# Side-chain replacements in a nanobody against an ArsR-family regulator

The surface covered by this nanobody, on a bacterial regulatory protein of the ArsR family, was formed mainly by two helical segments and their neighbouring loops. It combined a hydrophobic patch of leucine, alanine and proline with two acidic side chains.

Target sequence: MTITLPNPTSRQQSTCCTPTETTIPRPAESRDLARRLKALSDPTRLQLLQLVAAHPGGRACICDLTEPLGVTQPTVSHHMKLLAESGFVTREQQGKWAHYTIRPEALNDIGQRLASLSHPCS

Starting nanobody sequence: QLQLVESGGGLVQAGGSLRLSCTASGSTFIMGWFRQGPGKEREFVASIFVESGDTYYADSVKGRFTISRDNAKNTLYLQMNSLKSEDTAVYYCAAWVLGASGRLSKHWGKGTRVTVSS

Co-folded model of the target and the binder:
């Protein structure tokens, strides 16, 4: 993958290979993308993220994330911690229960970086 | 109020099969089956996300039970095969609806009894 992902608002269909100062991704950028993709690769963790996203405002109480999937609260806490550490949700303690809010900008960034790979501009 | 109407329970011999049904009176986000055996707490059996069709099963029933849904009839099914005495329980339909507060509102059916005889 090139160092710089195209901006999805760019009209680069006819000029997708515009000159840039860097065209080769730095190793740290590739490692970060891989780490974030790995955080999304577990089926249960992805399902939890989908469940949070389906709540109004993309915000759910941990108490609503267990029974519909048949998973225990410690298991949910583990997965949500991994999602929060990778930047896909934020956590707020509200009284007795943690609440999680999806961070759509993190998901959009992953989508943009993957989409740049599908454009024929190598 | 969302109403859940279960049917299909009964007496069946070990190794047999039974199909449970649950019809919902309104829209649901997730539906599922729980069961409560003699002297036990209610436990998760299976669930299905209405829009995606994704299914989840307790380990104790994987490979033997199949959850499914007929969207046109708004009806949830549980096909139970290779039944064991340990499957004897009252089976409850459950549905989750997205509430106005952003919280899931859970609804239970009245339950249908399944007895597996040896």
């Amino acid at each position: 993958m090139t160092i710089t992902l195209p901006n999805p608002t760019s009209r680069q269909q006819s000029t997708c290979c515009t000159p840039t100062e860097t065209t080769i991704p730095r190793p740290a950028e590739s490692r970060d993308l891989a780490r974030r993709l790995k955080a999304l690769s577990d089926p249960t963790r992805l399902q939890l993220l989908q469940l949070v996203a389906a709540h109004p405002g993309g915000r759910a109480c941990i108490c609503d994330l267990t029974e519909p999937l048949g998973v225990t609260q410690p298991t949910v806490s583990h997965h949500m911690k991994l999602l929060a550490e990778s930047g896909f949700v934020t956590r707020e303690q509200q009284g007795k229960w943690a609440h999680y809010t999806i961070r759509p900008e993190a998901l959009n960034d992953i989508g943009q970086r993957l989409a740049s790979l599908s454009h024929p501009c190598s | 109020q969302l109403q859940l109407v279960e049917s299909g329970g009964g007496l069946v011999q070990a190794g047999g099969s039974l199909r449970l049904s649950c019809t919902a009176s309104g829209s649901t986000f997730i539906m599922g089956w729980f069961r409560q055996g003699p002297g036990k707490e209610r436990e998760f059996v299976a669930s299905i996300f209405v829009e995606s069709g994704d299914t989840y099963y307790a380990d104790s029933v994987k490979g033997r039970f199949t959850i499914s849904r007929d969207n046109a009839k708004n009806t949830l099914y549980l096909q139970m095969n290779s039944l064991k005495s340990e499957d004897t329980a009252v089976y409850y339909c459950a549905a989750w609806v997205l509430g106005a507060s952003g919280r899931l509102s859970k609804h239970w059916g009245k339950g249908t009894r399944v007895t597996v005889s040896s």

Numbering runs sequentially along each chain and follows no antibody scheme. Residues belong to the binder unless identified as the target's. All structures and outcomes described here were predicted by computation, and none was tested in the laboratory.

In the starting complex, Phe29, Ile30, Phe44, Phe49, Tyr56 and Trp96 together covered target Leu51, Ala54, Pro68 and Leu69. Ser47 hydrogen-bonded to the backbone of target Pro68, while Arg103 and Lys106 formed salt bridges with target Asp64 and Glu67, respectively. Each variant was made from, and compared with, the best design up to that point, called the parent sequence.

1. Ser47Phe/Tyr56Val produced a large predicted loss. Ser47 had bonded to the backbone of target Pro68 and Tyr56 had rested on target Gln47 and Leu69, but the variant could not be placed reliably. Phenylalanine adds bulk without a hydroxyl, and valine has little reach, so either replacement could have been responsible.

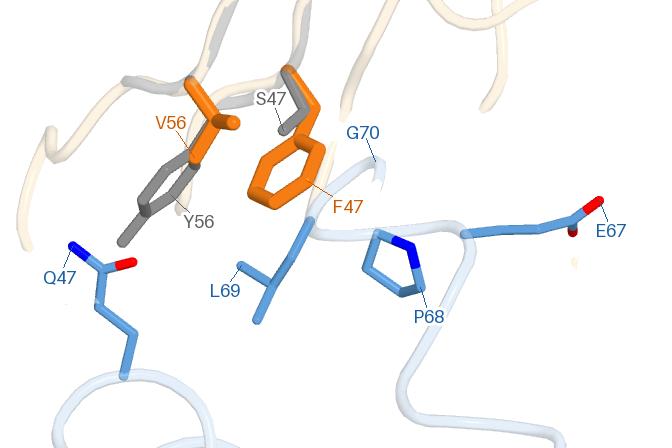
Ser47Phe/Tyr56Val overlaid on the parent pose, with old side chains gray, new ones orange, and target residues including Gln47, Pro68 and Leu69 blue. These views use one predicted model apiece and draw its polar contacts as dashes; the text follows the consensus of the predictions, so the two can differ.

2. Tyr56Leu/Arg103Val left the prediction essentially unchanged, and the starting sequence remained the parent. Leu56 still met target Gln47 and Leu69, whereas Val103 gave up the salt bridge to target Asp64. New hydrogen bonds, from Ser52 to target Gln50 and from the Thr55 backbone to target Gln47, may have compensated.

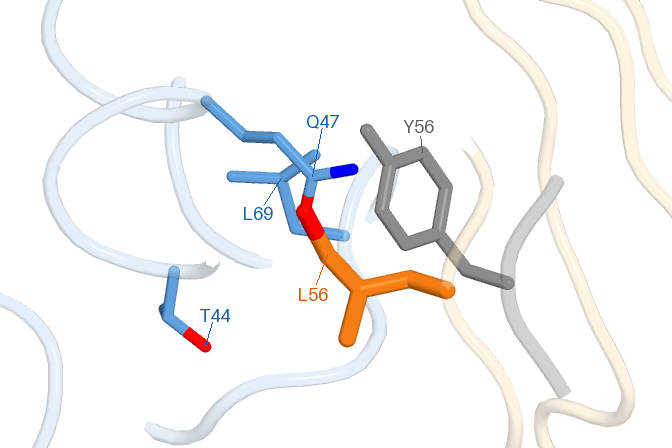
Tyr56Leu beside target Thr44, Gln47 and Leu69.

3. Met31Gln/Leu98Phe gave a predicted gain and became the parent sequence. Leu98 had only grazed target Ala54, His55 and Pro56, but the broader phenylalanine ring lay against all three. Position 31 made no lasting contact before or after. Fuller packing at position 98 was therefore the likelier explanation, although neither replacement was tried alone.

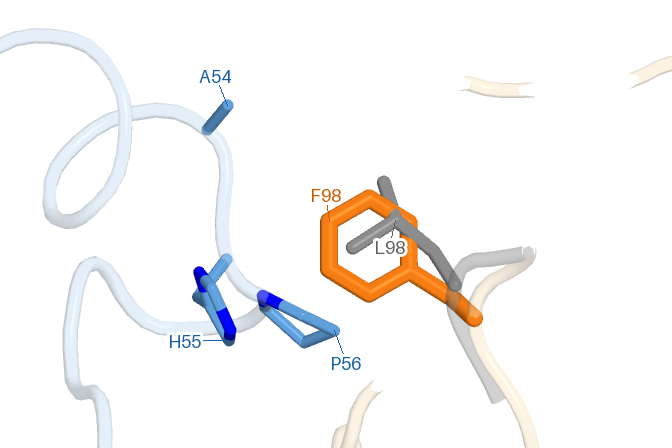
Leu98Phe beside target Ala54, His55 and Pro56.

4. With Tyr56His/Phe98Arg/Leu104Ile, the result was a predicted loss. His56 preserved the tyrosine's contacts, but Arg98 merely brushed target Ala54. Ile104 lacked the leucine's backbone hydrogen bond to target Asp64, and the Arg103 salt bridge to that residue also disappeared. The cost thus seemed to arise in the loop carrying positions 98 and 104.

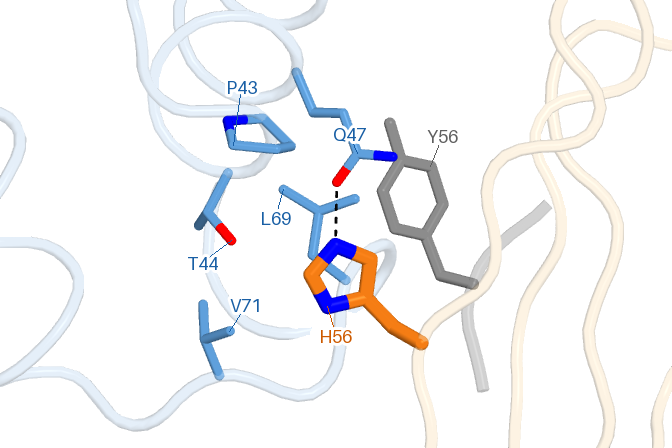
Tyr56His near target Thr44, Gln47 and Leu69.

5. Ser47Leu/Phe98His led to a large predicted loss, with no dependable binding arrangement. Leucine cannot supply the serine's side-chain hydrogen bond to target Pro68, and histidine is more polar than the ring that had covered target Ala54, His55 and Pro56. Their effects could not be separated.

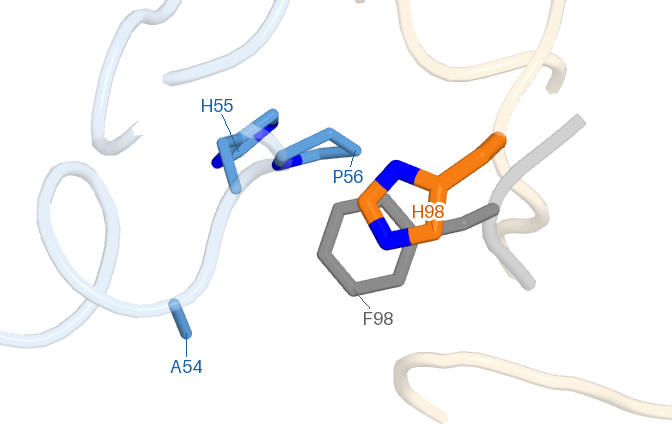
Phe98His with target Ala54, His55 and Pro56.

6. For Phe98Trp/Arg103Tyr, the predicted loss was large. Despite its size, Trp98 kept only target Ala54 of the phenylalanine's three partners. Tyr103 lay against target Pro56, and the salt bridge to target Asp64 was gone. The two bulky rings may have been hard to accommodate together beside this short stretch of the target.

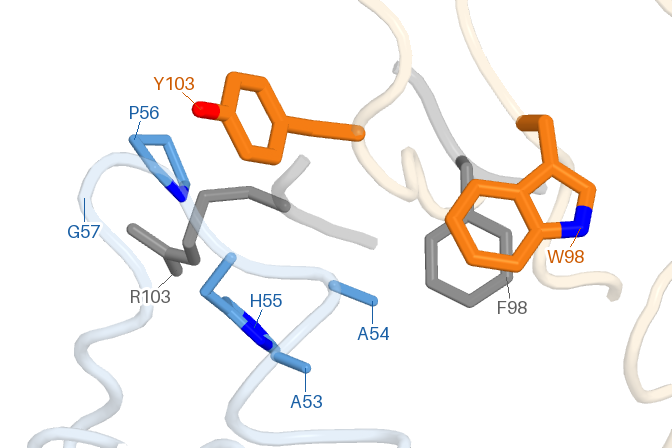
Phe98Trp/Arg103Tyr near target Ala54, His55 and Pro56, with the parent overlaid on the variant pose.

7. Ser47Trp/Trp96Arg brought a large predicted loss and left the binder's position uncertain. Trp96 had lain across target Glu67 and Pro68, next to the Ser47 hydrogen bond. Arginine might in principle pair with the glutamate, but removing a broad ring from one position and inserting one in place of a small serine probably disturbed the fit.

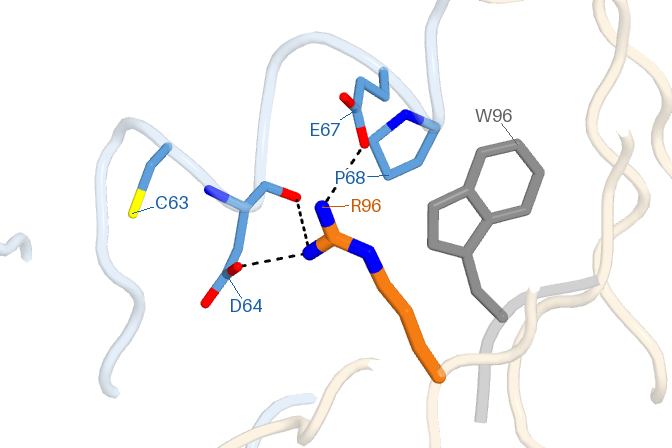
Trp96Arg beside target Asp64, Glu67 and Pro68.

8. Ile30Asn/Phe98Tyr resulted in a large predicted loss. Ile30 had offered a nonpolar surface to target Pro68, a role for which asparagine is poorly suited, and tyrosine added a hydroxyl to the ring facing target Ala54, His55 and Pro56. No trustworthy complex emerged to show which mattered more.

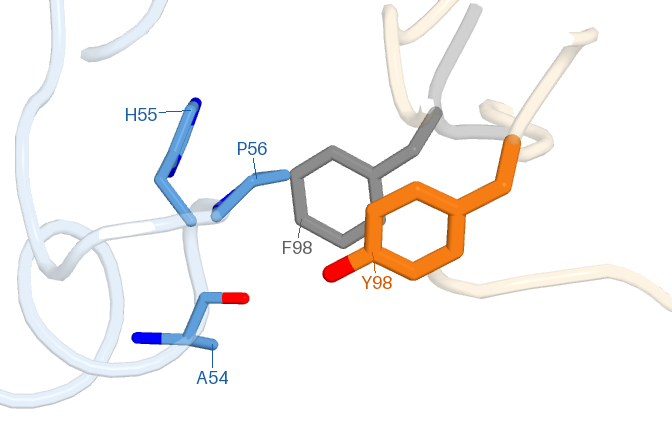
Phe98Tyr overlaid on the parent pose, beside target Ala54, His55 and Pro56.

9. The outcome of Ser47Leu/Ser52Leu was a large predicted loss, again without a settled orientation. Ser52 had made no persistent contact in the parent, whereas Ser47 had bonded to the backbone of target Pro68. This pointed toward position 47, although an indirect effect of Leu52 remained possible.

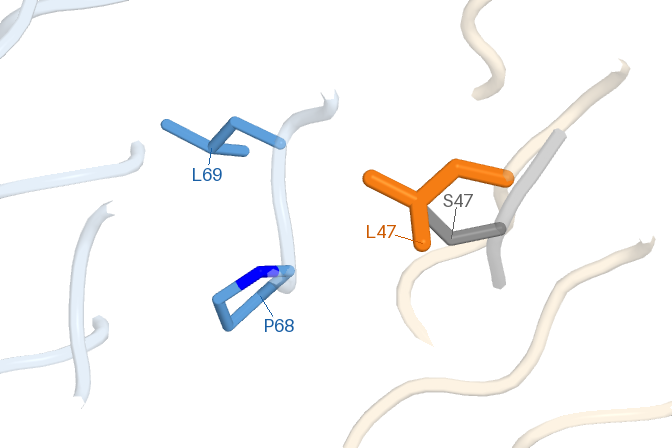
Ser47Leu next to target Pro68 and Leu69.

10. Val97Ala/Phe98Tyr/Lys106Ser showed a predicted loss. Tyr98 hydrogen-bonded to the backbone of target Ala54 but no longer covered target His55 and Pro56. Ser106 lost the lysine's salt bridge to target Glu67, which paired with Arg42 instead, and position 97 stayed out of contact. The new polar interactions apparently did not repay those surrendered.

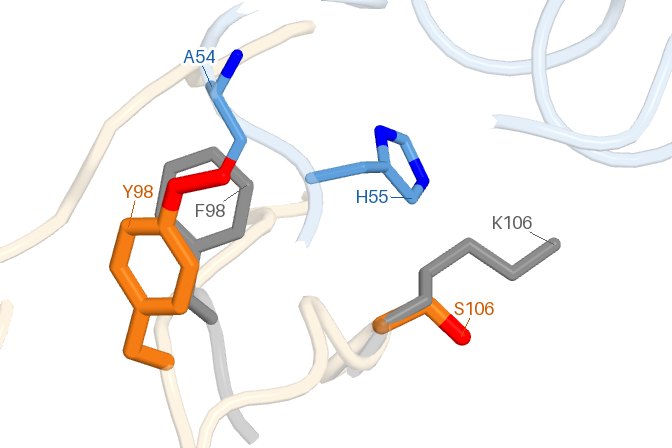
Phe98Tyr/Lys106Ser with target Ala54 and His55, the parent overlaid on the variant pose.

11. Phe49Leu/Tyr56Trp yielded a predicted gain, and both replacements joined Gln31 and Phe98 in the parent sequence. Phe49 had contacted target Gln47, Leu51 and Leu69, whereas the smaller Leu49 met target Ala54. Trp56 lay on target Gln47 and Leu69 without the tyrosine's hydrogen bond, and Phe29 took over from Leu104 against target His55. Shrinking one side chain may have made room for enlarging the other.

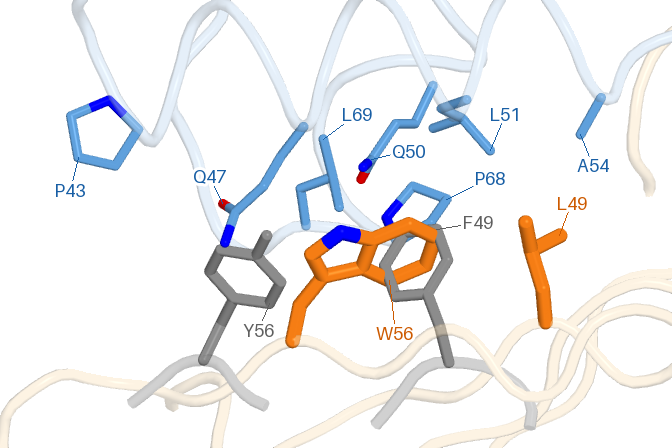
Phe49Leu/Tyr56Trp among target Gln47, Leu51, Ala54 and Leu69.

12. Ser47Met/Arg103Ser incurred a large predicted loss, and no well-defined complex was obtained. The variant removed two separate attachments, the serine hydroxyl at target Pro68 and an arginine that had reached target Cys61 and Cys63 while pairing with target Asp64. Methionine is flexible, but it cannot stand in for a hydroxyl.

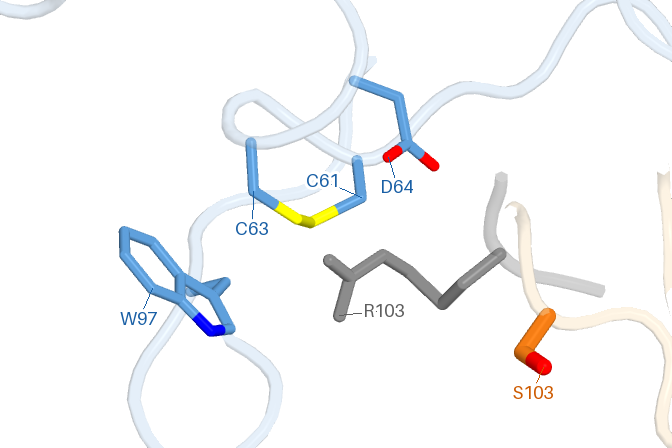
Arg103Ser overlaid on the parent pose, near target Cys61, Cys63 and Asp64.

13. From Phe29Val/Phe98Tyr/Arg103Pro came a large predicted loss. Phe29 had spanned target Leu51, Ala54 and His55, but valine scarcely reached the alanine. Pro103 touched target Asp64 with no charge to offer it. Tyr98 kept the phenylalanine's contacts and added a hydrogen bond to the backbone of target Ala54, making the other two replacements the likelier causes.

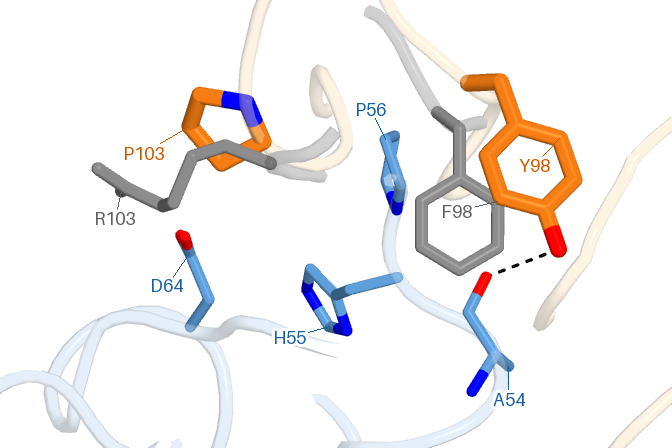
Phe98Tyr/Arg103Pro near target Ala54, His55, Pro56 and Asp64, with the parent overlaid on the variant pose.

14. Ser47Leu/Leu49Ile/Gly102Tyr registered a large predicted loss and could not be positioned with confidence. Leu49 had touched target Ala54, and Gly102 had lacked a regular partner. Altered branching or a stiffer loop might have contributed, but removal of the hydrogen bond to target Pro68 was the feature shared with several earlier losses.

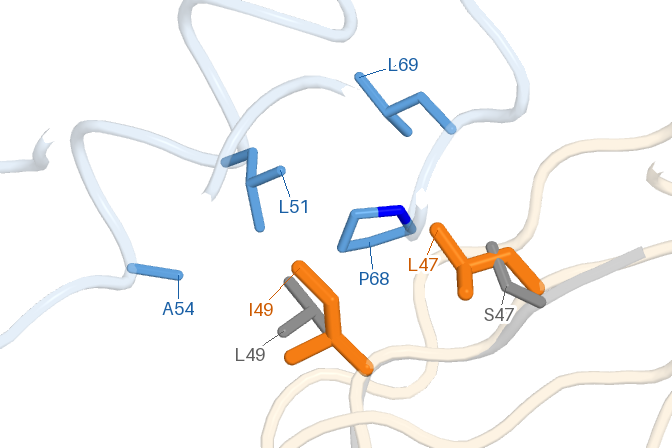
Ser47Leu/Leu49Ile overlaid on the parent pose, with target Leu51, Ala54, Pro68 and Leu69.

15. With Phe29Gln/Ser47Leu/Trp56Thr, a large loss was predicted, and the binding geometry was unresolved. Besides removing the serine hydroxyl, the variant put smaller polar groups in place of two rings that had covered target Gln47, Leu51, Ala54, His55 and Leu69. These presumably matched the largely nonpolar surface less well.

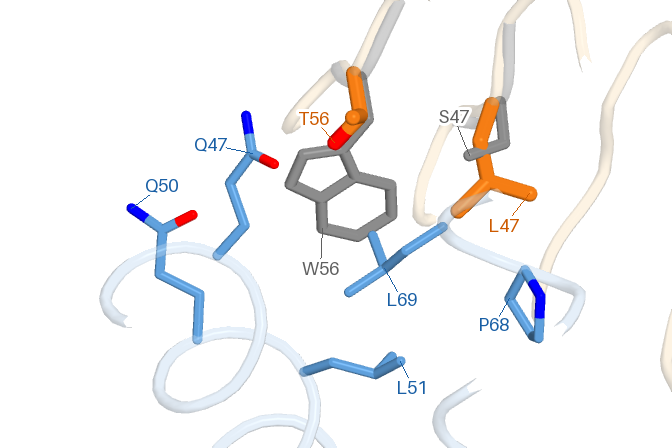
Ser47Leu/Trp56Thr overlaid on the parent pose, near target Gln47, Pro68 and Leu69.

16. Leu49Phe/Trp56Tyr/Phe98Leu, which restored three starting residues, gave a large predicted loss. Phe49 met target Leu51 instead of Ala54, and Leu98 kept target Pro56 but not His55. Tyr56 retained the tryptophan's partners and even hydrogen-bonded to target Gln50. The result was consistent with undoing most of the replacements adopted in variants 3 and 11.

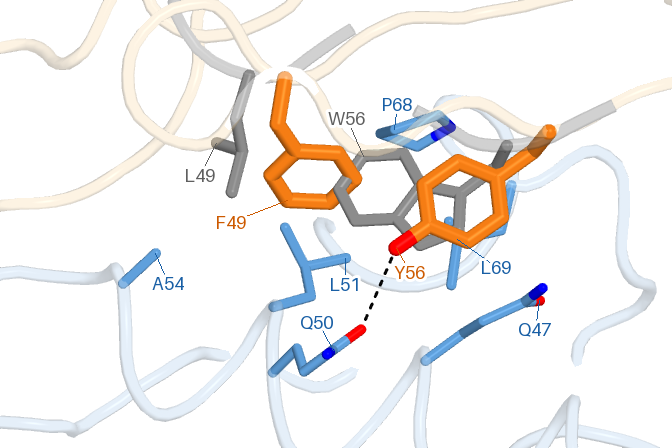
Leu49Phe/Trp56Tyr among target Gln47, Gln50, Leu51, Ala54 and Leu69.

17. Phe29Ile/Ser47Thr came out as a predicted loss. Threonine, which retains a hydroxyl, preserved the hydrogen bond to target Pro68 and also packed against it. Ile29, however, lost all the phenylalanine's contacts with target Leu51, Ala54 and His55, suggesting that the missing ring was the main cost.

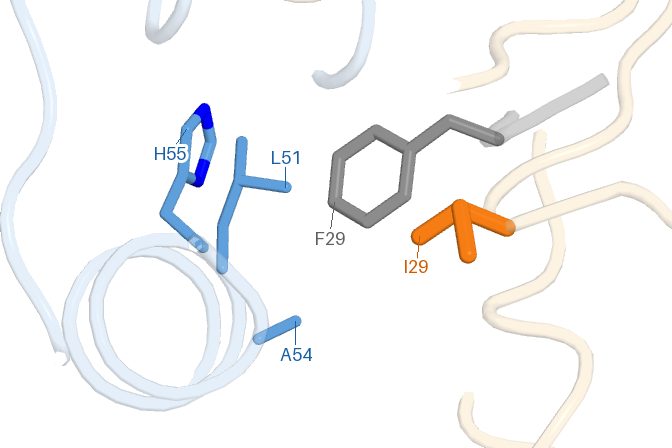
Phe29Ile beside target Leu51, Ala54 and His55.

18. For Leu49Phe/Trp56Tyr/Val97Ala, the prediction was a large loss. Phe49 contacted target Gln47 and Leu69 instead of Ala54, while Tyr56 shifted toward target Thr44 and Val71. Position 97 still touched nothing steadily. Elsewhere, Phe29 left target His55, and Arg103 lost its packing against target Cys61 and Asp64, so the replacements may have altered how the whole binder sat.

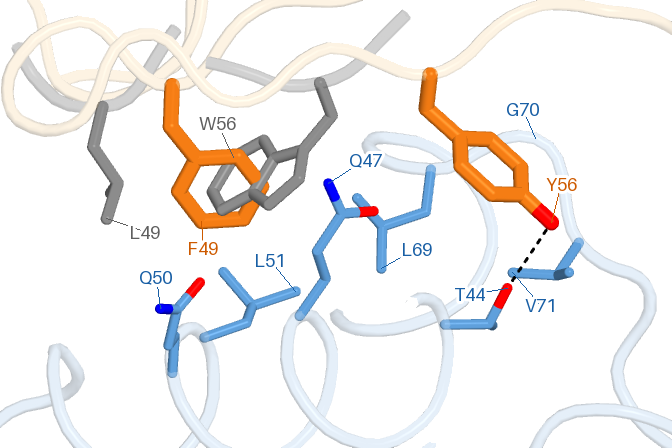
Leu49Phe/Trp56Tyr near target Thr44, Gln47, Leu69 and Val71.

19. Phe98Leu/Ala100Arg/Arg103Tyr produced a predicted gain and was carried forward. Tyr103 gave up the salt bridge to target Asp64 but lay against target Cys61, Cys63 and His99. Leu98 held only target Pro56, while Leu104 returned to target His55. Position 100 had no stable contact before or after. In variant 6, paired with Trp98, Tyr103 had met target Pro56 instead, so its value probably depended on its neighbours. No single replacement could be credited.

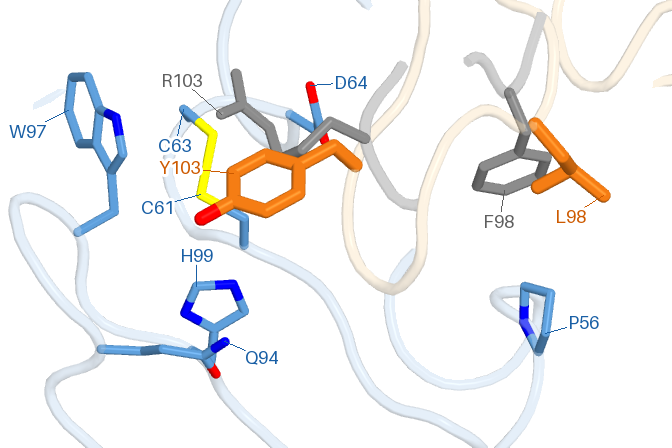
Phe98Leu/Arg103Tyr with target Pro56, Cys61, Cys63, Asp64 and His99.

Variant 19 was the best design overall, with a confidently modelled interface and a large predicted gain over the start. It carried Met31Gln/Phe49Leu/Tyr56Trp/Ala100Arg/Arg103Tyr, position 98 having returned to leucine.

Final nanobody sequence: QLQLVESGGGLVQAGGSLRLSCTASGSTFIQGWFRQGPGKEREFVASILVESGDTWYADSVKGRFTISRDNAKNTLYLQMNSLKSEDTAVYYCAAWVLGRSGYLSKHWGKGTRVTVSS

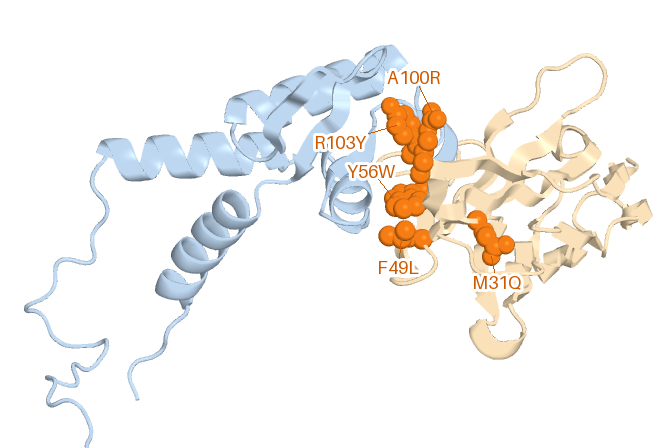
The whole final complex, with the target pale blue, the binder pale orange and side chains that differ from the start shown as orange spheres.

Against this target, the predictions favored a small hydroxyl-bearing side chain surrounded by hydrophobic packing. Ser47 bonded to the backbone of target Pro68, while Ile30, Phe34, Phe44 and Trp96 covered the target from Glu67 to Gly70. They also favored an aromatic ring at position 29 against target Ala54 and His55, and Leu49 paired with Trp56 over target Ala54, Gln47 and Leu69. The acidic residues were met by Lys106, paired with target Glu67, and by the Leu104 backbone, bonded to target Asp64. Position 98 suited phenylalanine or leucine against target Pro56. Position 103 accepted either arginine or, alongside Leu98 and Arg100, a tyrosine lying on the target's cysteines.

The predictions argued most consistently against bulky hydrophobic residues at position 47, since every variant carrying one lacked a reliable pose. Losses also accompanied replacements of Phe29, Ile30, Trp96, Leu104 and Lys106, and polar or larger residues at position 98. Because these changes always came in combination, the recurring patterns are firmer guides than any single variant.